An aspartate, flanked by two more in the same loop, marks an acidic patch beside the hydrophobic strands of this site. The target is phosphoribosyl-AMP cyclohydrolase from a Candidatus Diapherotrites archaeon, possibly just one domain of it, and the binder is a helical miniprotein of 63 residues. Every structure and outcome here is a computed estimate, and none has been measured.

Target sequence: MNQEKIDWKKGNGLLPTIIQEEKNREVLMLAYSTKESLEKAFQTKQGWYYSRSRKKLWRKGETSGNTQKLKKVFVDCDKDTLLFKVEQKGNACHLNKKNCFEEIK

Starting binder: MSVDLEELLEEARRRGGLGFRAFAKAFRVYAEDAPDGSPRSERQRAALARMYEELVEEERRAS

Folding the sequences together gives this model.
Amino acid sequence: MNQEKIDWKKGNGLLPTIIQEEKNREVLMLAYSTKESLEKAFQTKQGWYYSRSRKKLWRKGETSGNTQKLKKVFVDCDKDTLLFKVEQKGNACHLNKKNCFEEIK
Amino acid sequence: MSVDLEELLEEARRRGGLGFRAFAKAFRVYAEDAPDGSPRSERQRAALARMYEELVEEERRAS
Repeated sequence: MNQEKIDWKKGNGLLPTIIQEEKNREVLMLAYSTKESLEKAFQTKQGWYYSRSRKKLWRKGETSGNTQKLKKVFVDCDKDTLLFKVEQKGNACHLNKKNCFEEIK
Repeated sequence: MSVDLEELLEEARRRGGLGFRAFAKAFRVYAEDAPDGSPRSERQRAALARMYEELVEEERRAS
């Protein structure tokens, strides 16, 4: 069991999280985690994060369907940055799904 | 012409803070996985530059 102590105090309850596609190792996004969003991510095996602008938890792909299956979580050696390895679901769009729209060709 | 990510990395180190330190770590993950010259490498470089710009914008709004 590879459990390390996460230093939540360093970020005042918020820690940056790097999200990486497990299959091809692409860095997908940078987001933020709280203790609560991390617990939700483990419980659901989904990419859960905290929105600083909306001040609430959110799940990537909840609206679009391009969800992130959580495969592994690491913490860096400073204990203040998380790495989520995810399986990014959806053939739909590797671009932002805000405008995943129909093709006319 | 590609973005000078090494200069952004140096700037991130100078700015400090958890967000910019995380950018530096994301840059290292990219560098180990996507060597230069490929279309994937260019896409990843653009994504990292955008992540950096977003961090700068957030810092500006907070100050």

Each candidate is made from the best design so far, the incumbent, and compared with it. Mutations are always in the binder, and target residues are identified as such.

## Candidate 1

Q: What do Ala22Ile, Lys25Pro and Tyr30Trp do in helix 2?

A: The candidate ranks far lower and cannot be placed reliably on the target. In the incumbent, Ala22 rests on the target's Pro16, and Tyr30 grazes its Val27. Lys25 forms salt bridges with the target's Asp76, Asp78 and Asp80 and a hydrogen bond to its Thr81. Proline removes that charge and may break the helix, though any of the three mutations could be responsible.

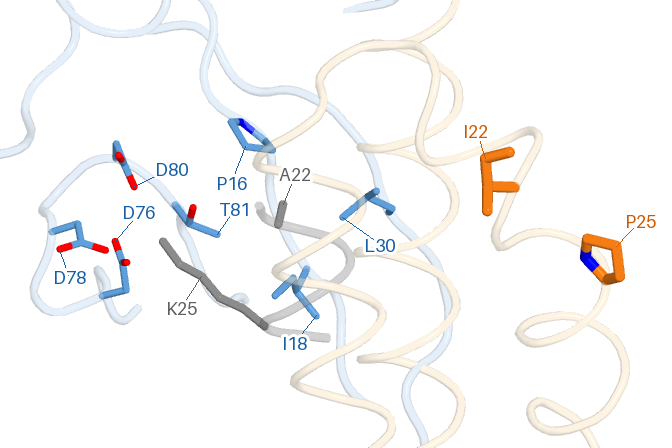
Lys25Pro and Ala22Ile, laid onto the earlier pose near the target's Pro16, Asp76, Asp78 and Asp80, with old side chains gray, new ones orange and target residues blue. These views use one predicted model apiece and draw its polar contacts as dashes; the discussion ignores those that don't recur across predictions.

## Candidate 2

Q: How does the binder fare with Val29Asn, Arg43Lys and Gln44Arg?

A: It ranks far lower, with its docking uncertain. Val29 and Gln44 both lie against the target's Val27, Gln44 also hydrogen-bonds to that residue's backbone, and Arg43 pairs with the target's Glu26. Lysine keeps the charge, so the likelier costs are polar asparagine on a hydrophobic spot or the replacement of the glutamine.

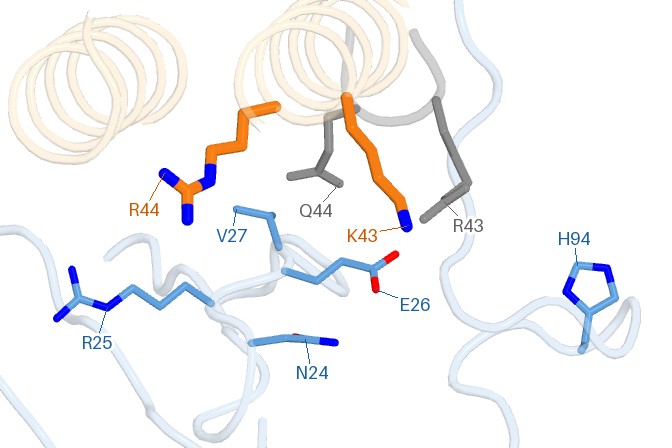
Gln44Arg and Arg43Lys beside the target's Arg25, Glu26 and Val27.

## Candidate 3

Q: What follows from Leu18Tyr alone?

A: A far lower rank, and no dependable binding geometry. Leu18, in helix 2, nestles among the target's Lys10, Pro16 and Asp80. The rigid ring and hydroxyl of tyrosine probably fit this space less well than a compact hydrocarbon.

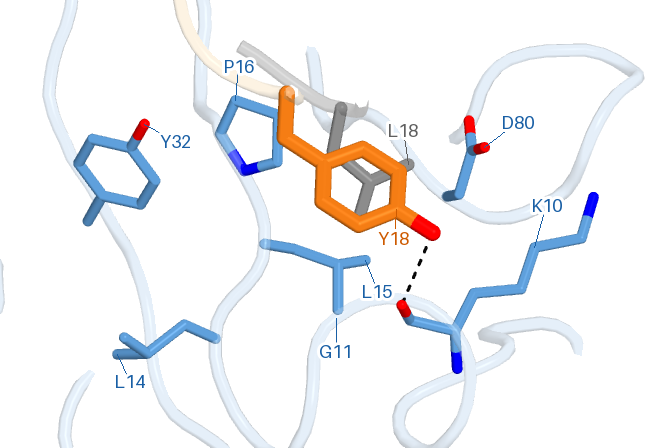
Leu18Tyr near the target's Lys10, Pro16 and Asp80.

## Candidate 4

Q: What is the effect of Leu55Pro in helix 3?

A: This ranks far lower, and the complex is no longer well defined. Leu55 makes a hydrophobic contact with the target's Leu30. Proline has less reach and lacks the backbone NH that a helix needs, so both contact and fold may suffer.

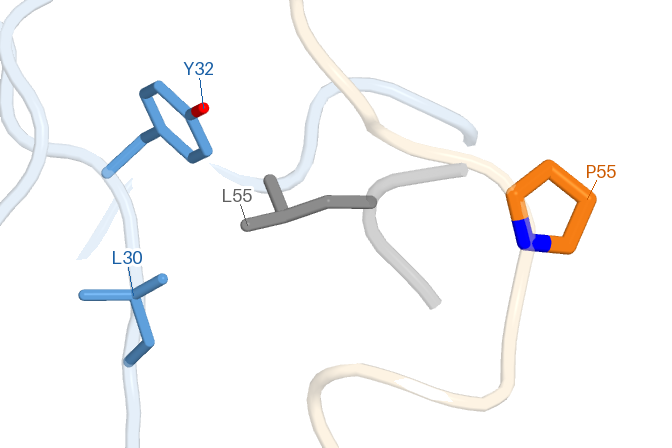
Leu55Pro, laid onto the earlier pose, near the target's Leu30 and Tyr32.

## Candidate 5

Q: Where do Asp33His, Leu55Arg and Glu58Asp leave the design?

A: It ranks far lower, without a trustworthy placement. Asp33, in a binder loop, pairs with the target's Arg25, and Glu58 with its Arg52. Histidine gives up the first pairing, while arginine brings a charge to the spot facing the target's Leu30. That mismatch is a plausible cause, but it is not isolated.

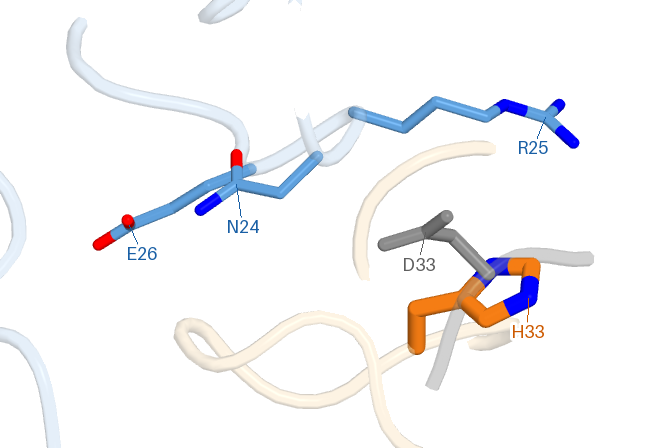
Asp33His beside the target's Asn24, Arg25 and Glu26.

## Candidate 6

Q: What happens with Lys25Tyr and Arg43Thr?

A: The pair ranks far lower, leaving the binder's position in doubt. Both mutations remove a positive charge from an acidic partner: Lys25 from the target's aspartate loop, and Arg43 from its Glu26. Either loss could matter.

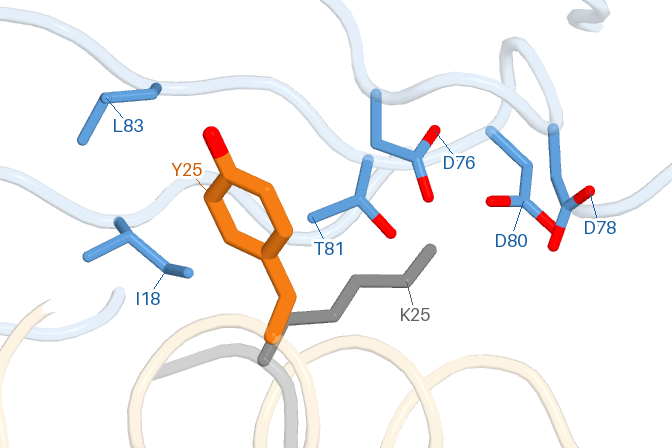
Lys25Tyr facing the target's Asp76, Asp78, Asp80 and Thr81.

## Candidate 7

Q: What does Leu48Phe do in helix 3?

A: It ranks higher and becomes the incumbent. Leu48 has no consistent target partner, whereas Phe48 reaches the target's Val27, presumably burying more hydrophobic surface. Elsewhere, Asp33 gains a hydrogen bond to the target's Gln20, while Val29 loses touch with the target's Val27 and Arg40 loses its bond to the backbone of the target's Asn24.

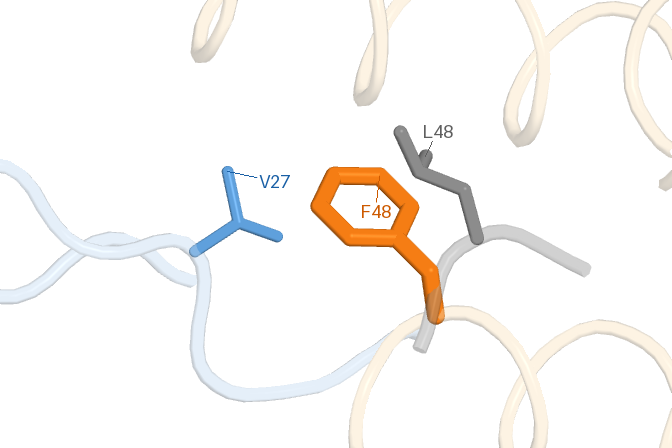
Leu48Phe beside the target's Val27.

## Candidate 8

Q: How do Lys25Tyr and Ser41Asn compare with the incumbent?

A: They rank far lower, and the binder shifts on the target. Tyr25 still lies against the target's Asp76 and Thr81, but the lysine's salt bridges and hydrogen bond are gone. Position 41 has no steady contact either way, which suggests that the lost charge is the problem.

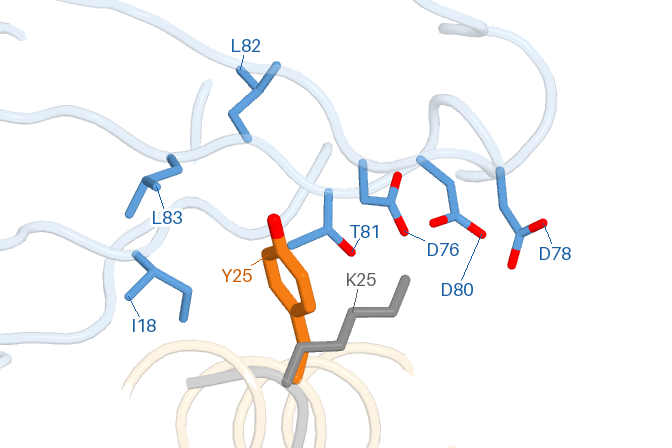
Lys25Tyr among the target's Asp76, Asp78, Asp80 and Thr81.

## Candidate 9

Q: What comes of Asp33Asn with Pro39Glu?

A: The rank is about level, so the incumbent stays. Asn33 keeps contact with the target's Arg25 but drops the hydrogen bond to its Gln20, and Arg40 picks up contact with its Glu26. Position 39 stays clear of the target. A charge at position 33 appears dispensable.

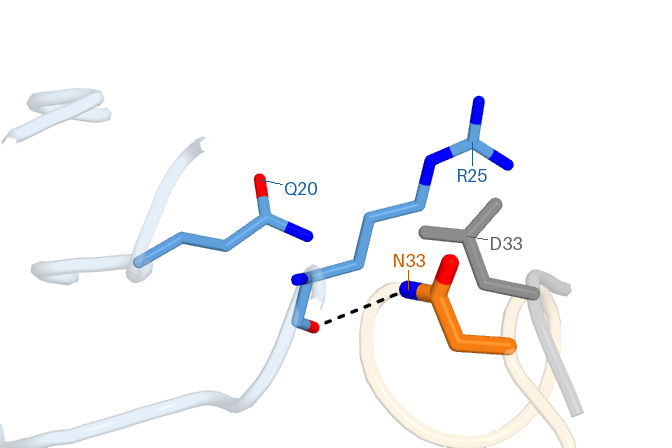
Asp33Asn near the target's Gln20 and Arg25.

## Candidate 10

Q: What does Ala22His do on its own?

A: It ranks far lower, and no reliable complex emerges. The methyl group of Ala22 sits directly on the target's Pro16. With isoleucine also in a low-ranking candidate, the likely reading is that a larger side chain holds helix 2 off the surface.

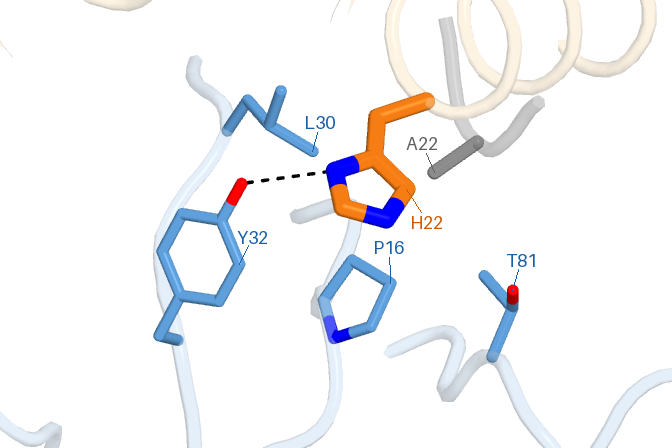
Ala22His near the target's Pro16, Leu30 and Tyr32.

## Candidate 11

Q: What about Glu58Asp and Ala62Leu, toward the end of helix 3?

A: Together they rank higher, and both are carried forward. Asp58 keeps the salt bridge to the target's Arg52 and now also lies snugly against it. Leu62 reaches the same arginine, which Ala62 does not. Arginine offers a hydrocarbon stem as well as a charged tip, so this pairing may suit it, although the credit cannot be divided.

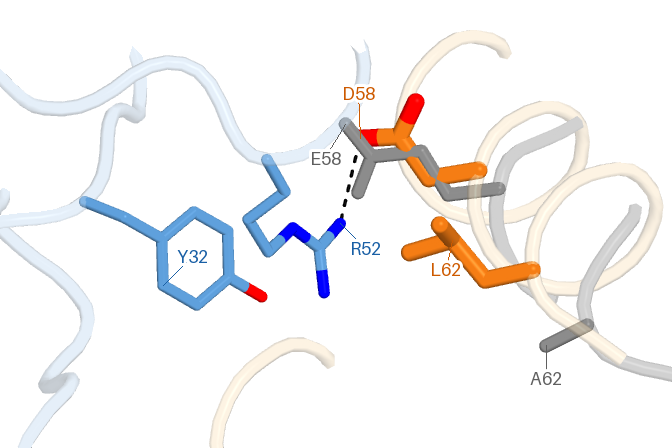
Glu58Asp and Ala62Leu near the target's Tyr32 and Arg52.

## Candidate 12

Q: How does the design respond to Arg21Met, Ala47Gly and Leu62Ala?

A: It ranks far lower. Met21 gives up the salt bridges from Arg21 to the target's Asp78 and Asp80, and relief from the like charge of its Lys10 evidently does not make up the losses. Gly47 loses a faint contact with the target's Val27 and Leu28, and Ala62 lets go of its Arg52. All three may contribute.

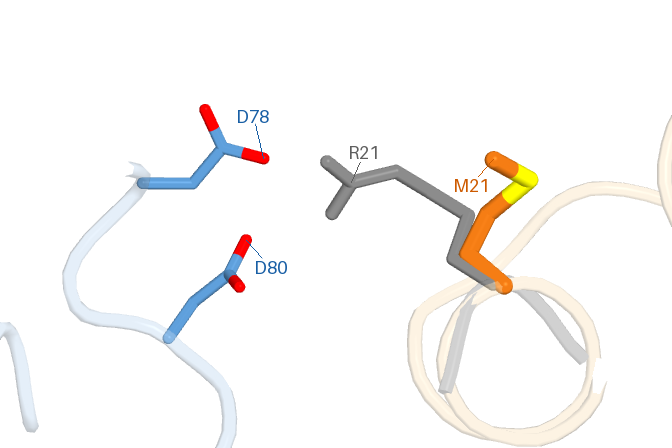
Arg21Met facing the target's Asp78 and Asp80.

## Candidate 13

Q: What results from Gly19Arg, Ala22Tyr and Leu62Ile?

A: A far lower rank, with the docking unresolved. Gly19 skims the target's Leu30 and Tyr32, Ala22 meets its Pro16, and Leu62 its Arg52. Two tiny residues in helix 2 become large ones, so crowding is the probable explanation, in keeping with Ala22His.

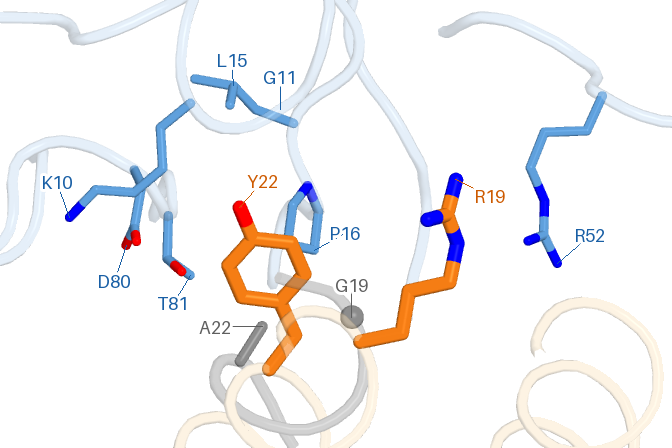
Ala22Tyr and Gly19Arg near the target's Lys10, Pro16 and Arg52.

## Candidate 14

Q: What happens when Val29Ile joins Asp33Asn and Pro39Glu?

A: The trio ranks higher and makes the new incumbent. Val29 only brushes the target's Gln20, but the longer Ile29 settles against its Ile18, Val27 and Leu83. Asn33 stays against the target's Arg25 without the salt bridge or backbone hydrogen bond, and Glu39 has no partner. Those two mutations made little difference on an earlier incumbent, so better hydrophobic filling by Ile29 probably explains the gain.

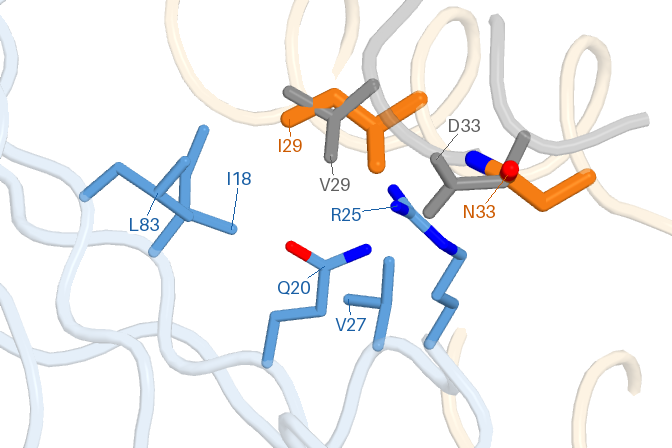
Val29Ile and Asp33Asn near the target's Ile18, Arg25, Val27 and Leu83.

## Candidate 15

Q: Where do Lys25Asn and Tyr30Phe place the binder in the ranking?

A: Far lower, and its position on the target becomes unreliable. Tyr30 has only a glancing contact with the target's Val27, and phenylalanine keeps the ring. Short, neutral asparagine cannot form the lysine's salt bridges to the target's aspartates, so it is the stronger suspect.

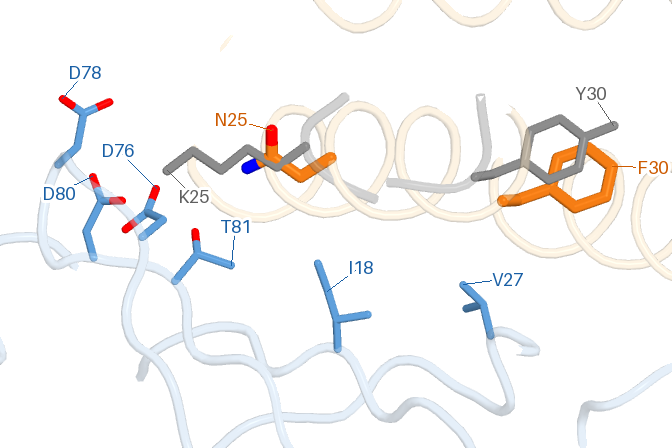
Lys25Asn and Tyr30Phe near the target's Val27, Asp76, Asp78 and Asp80.

## Candidate 16

Q: What do Leu18Lys, Gln44Met and Leu62Val bring?

A: The candidate ranks far lower and sits differently on the target. Lys18 keeps the target's Pro16 but loses its Lys10 and Asp80. Met44 preserves the glutamine's packing without the hydrogen bond to the backbone of the target's Val27, and Val62 still meets its Arg52. Arg40 also slips from the target's Asn24 and Glu26, and Leu55 from its Leu30. Positions 18 and 44 both look like possible causes.

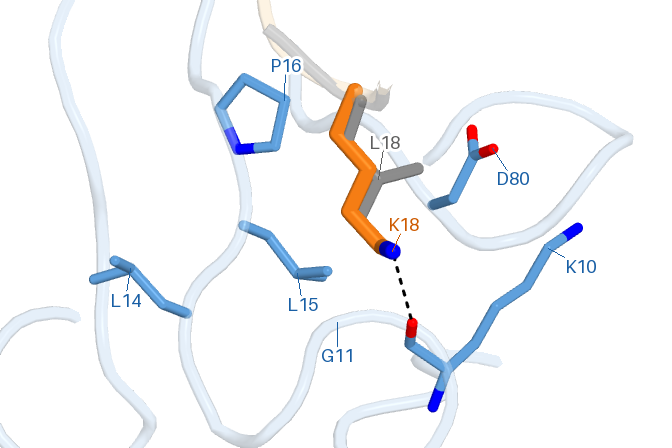
Leu18Lys near the target's Lys10, Pro16 and Asp80.

## Candidate 17

Q: How does Ala46Arg fare in helix 3?

A: It ranks about the same and is not kept. Neither side chain has a lasting contact with the target, as expected for an exposed position. Phe23 moves against the target's Leu30, with no evident benefit.

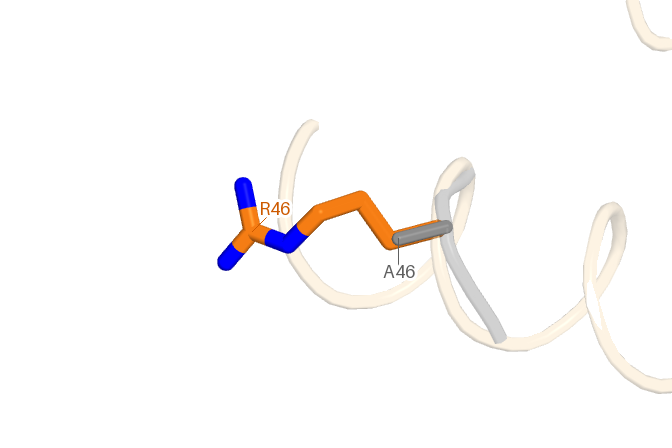
Ala46Arg, with no target residue close enough to be drawn.

## Candidate 18

Q: What is the outcome of Phe23Ile, Asn33Asp and Arg40Gln?

A: The combination ranks lower, despite some new contacts. Ile23 engages the target's Leu30 more fully, Asp33 forms a salt bridge with its Arg25, Ala22 reaches its Ile18, and Glu59 pairs with its Arg52. However, Gln40 loses the salt bridge to the target's Glu26 while keeping the bond to its Asn24 backbone, and Ile29 parts from its Ile18 and Val27. These losses presumably outweigh the gains.

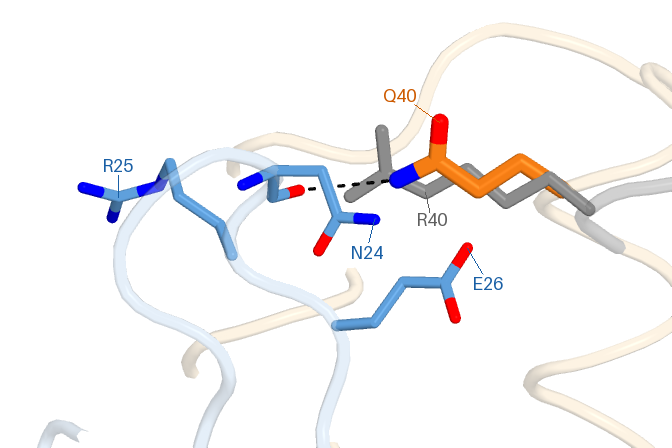
Arg40Gln beside the target's Asn24, Arg25 and Glu26.

## Candidate 19

Q: What do Ser38Pro, Ala46Arg and Ala47Thr do in helix 3?

A: They rank higher, and all three are kept. Ala47 is at the edge of contact with the target's Val27 and Leu28, whereas the larger Thr47 rests against that leucine. Positions 38 and 46 remain off the target, and Ala46Arg alone changed little. Thr47 may supply the gain, but Pro38 could also help by steadying the start of the helix.

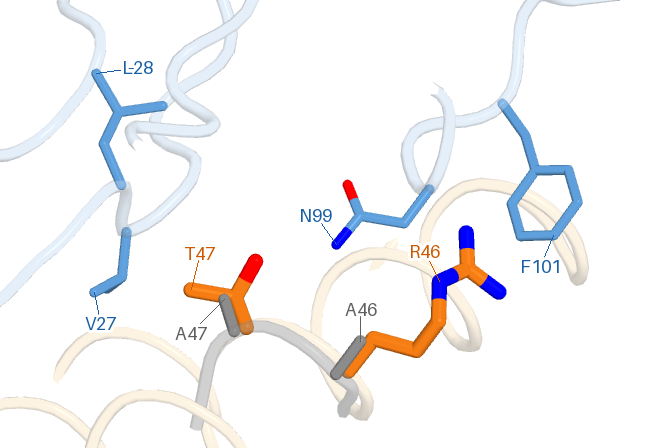
Ala47Thr and Ala46Arg, with the target's Val27, Leu28, Asn99 and Phe101.

## What the target wants

Candidate 19 is the best design overall, ranking far higher than the start, with a confidently predicted interface. It carries Val29Ile, Asp33Asn, Ser38Pro, Pro39Glu, Ala46Arg, Ala47Thr, Leu48Phe, Glu58Asp and Ala62Leu.

Final binder: MSVDLEELLEEARRRGGLGFRAFAKAFRIYAENAPDGPERSERQRRTFARMYEELVEDERRLS

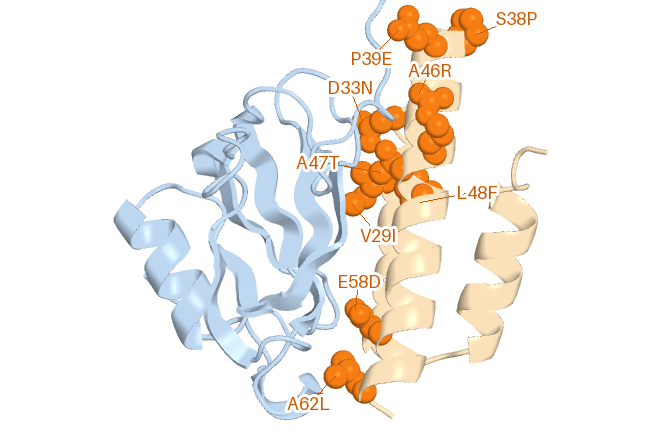
The final complex, with the target pale blue, the binder pale orange and the side chains that differ from the start as orange spheres.

The predictions favor positive charge opposite the target's acidic loops: Lys25 and Arg21 at its aspartates, and Arg40 and Arg43 at its Glu26. Every candidate replacing Lys25 ranks far lower, although each carries other mutations too. Gln44 adds a hydrogen bond to the backbone of the target's Val27.

Over the target's strands and its Val27, they favor well-fitted, mostly hydrophobic side chains: Leu18 and a small Ala22 at the target's Pro16, Ile29 at its Ile18, Val27 and Leu83, Phe48 at its Val27, Thr47 at its Leu28, and Met51 and Leu55 at its Leu30. The target's Arg52 suits an acid with a hydrophobic neighbor, as in Asp58 and Leu62. Binder positions 33, 39 and 46 appear more forgiving.

The predictions argue against bulk at binder position 22, tyrosine at 18, proline at 55, and loss of the positive charge at 25. With less certainty, they also discourage polar or charged side chains on the hydrophobic contacts.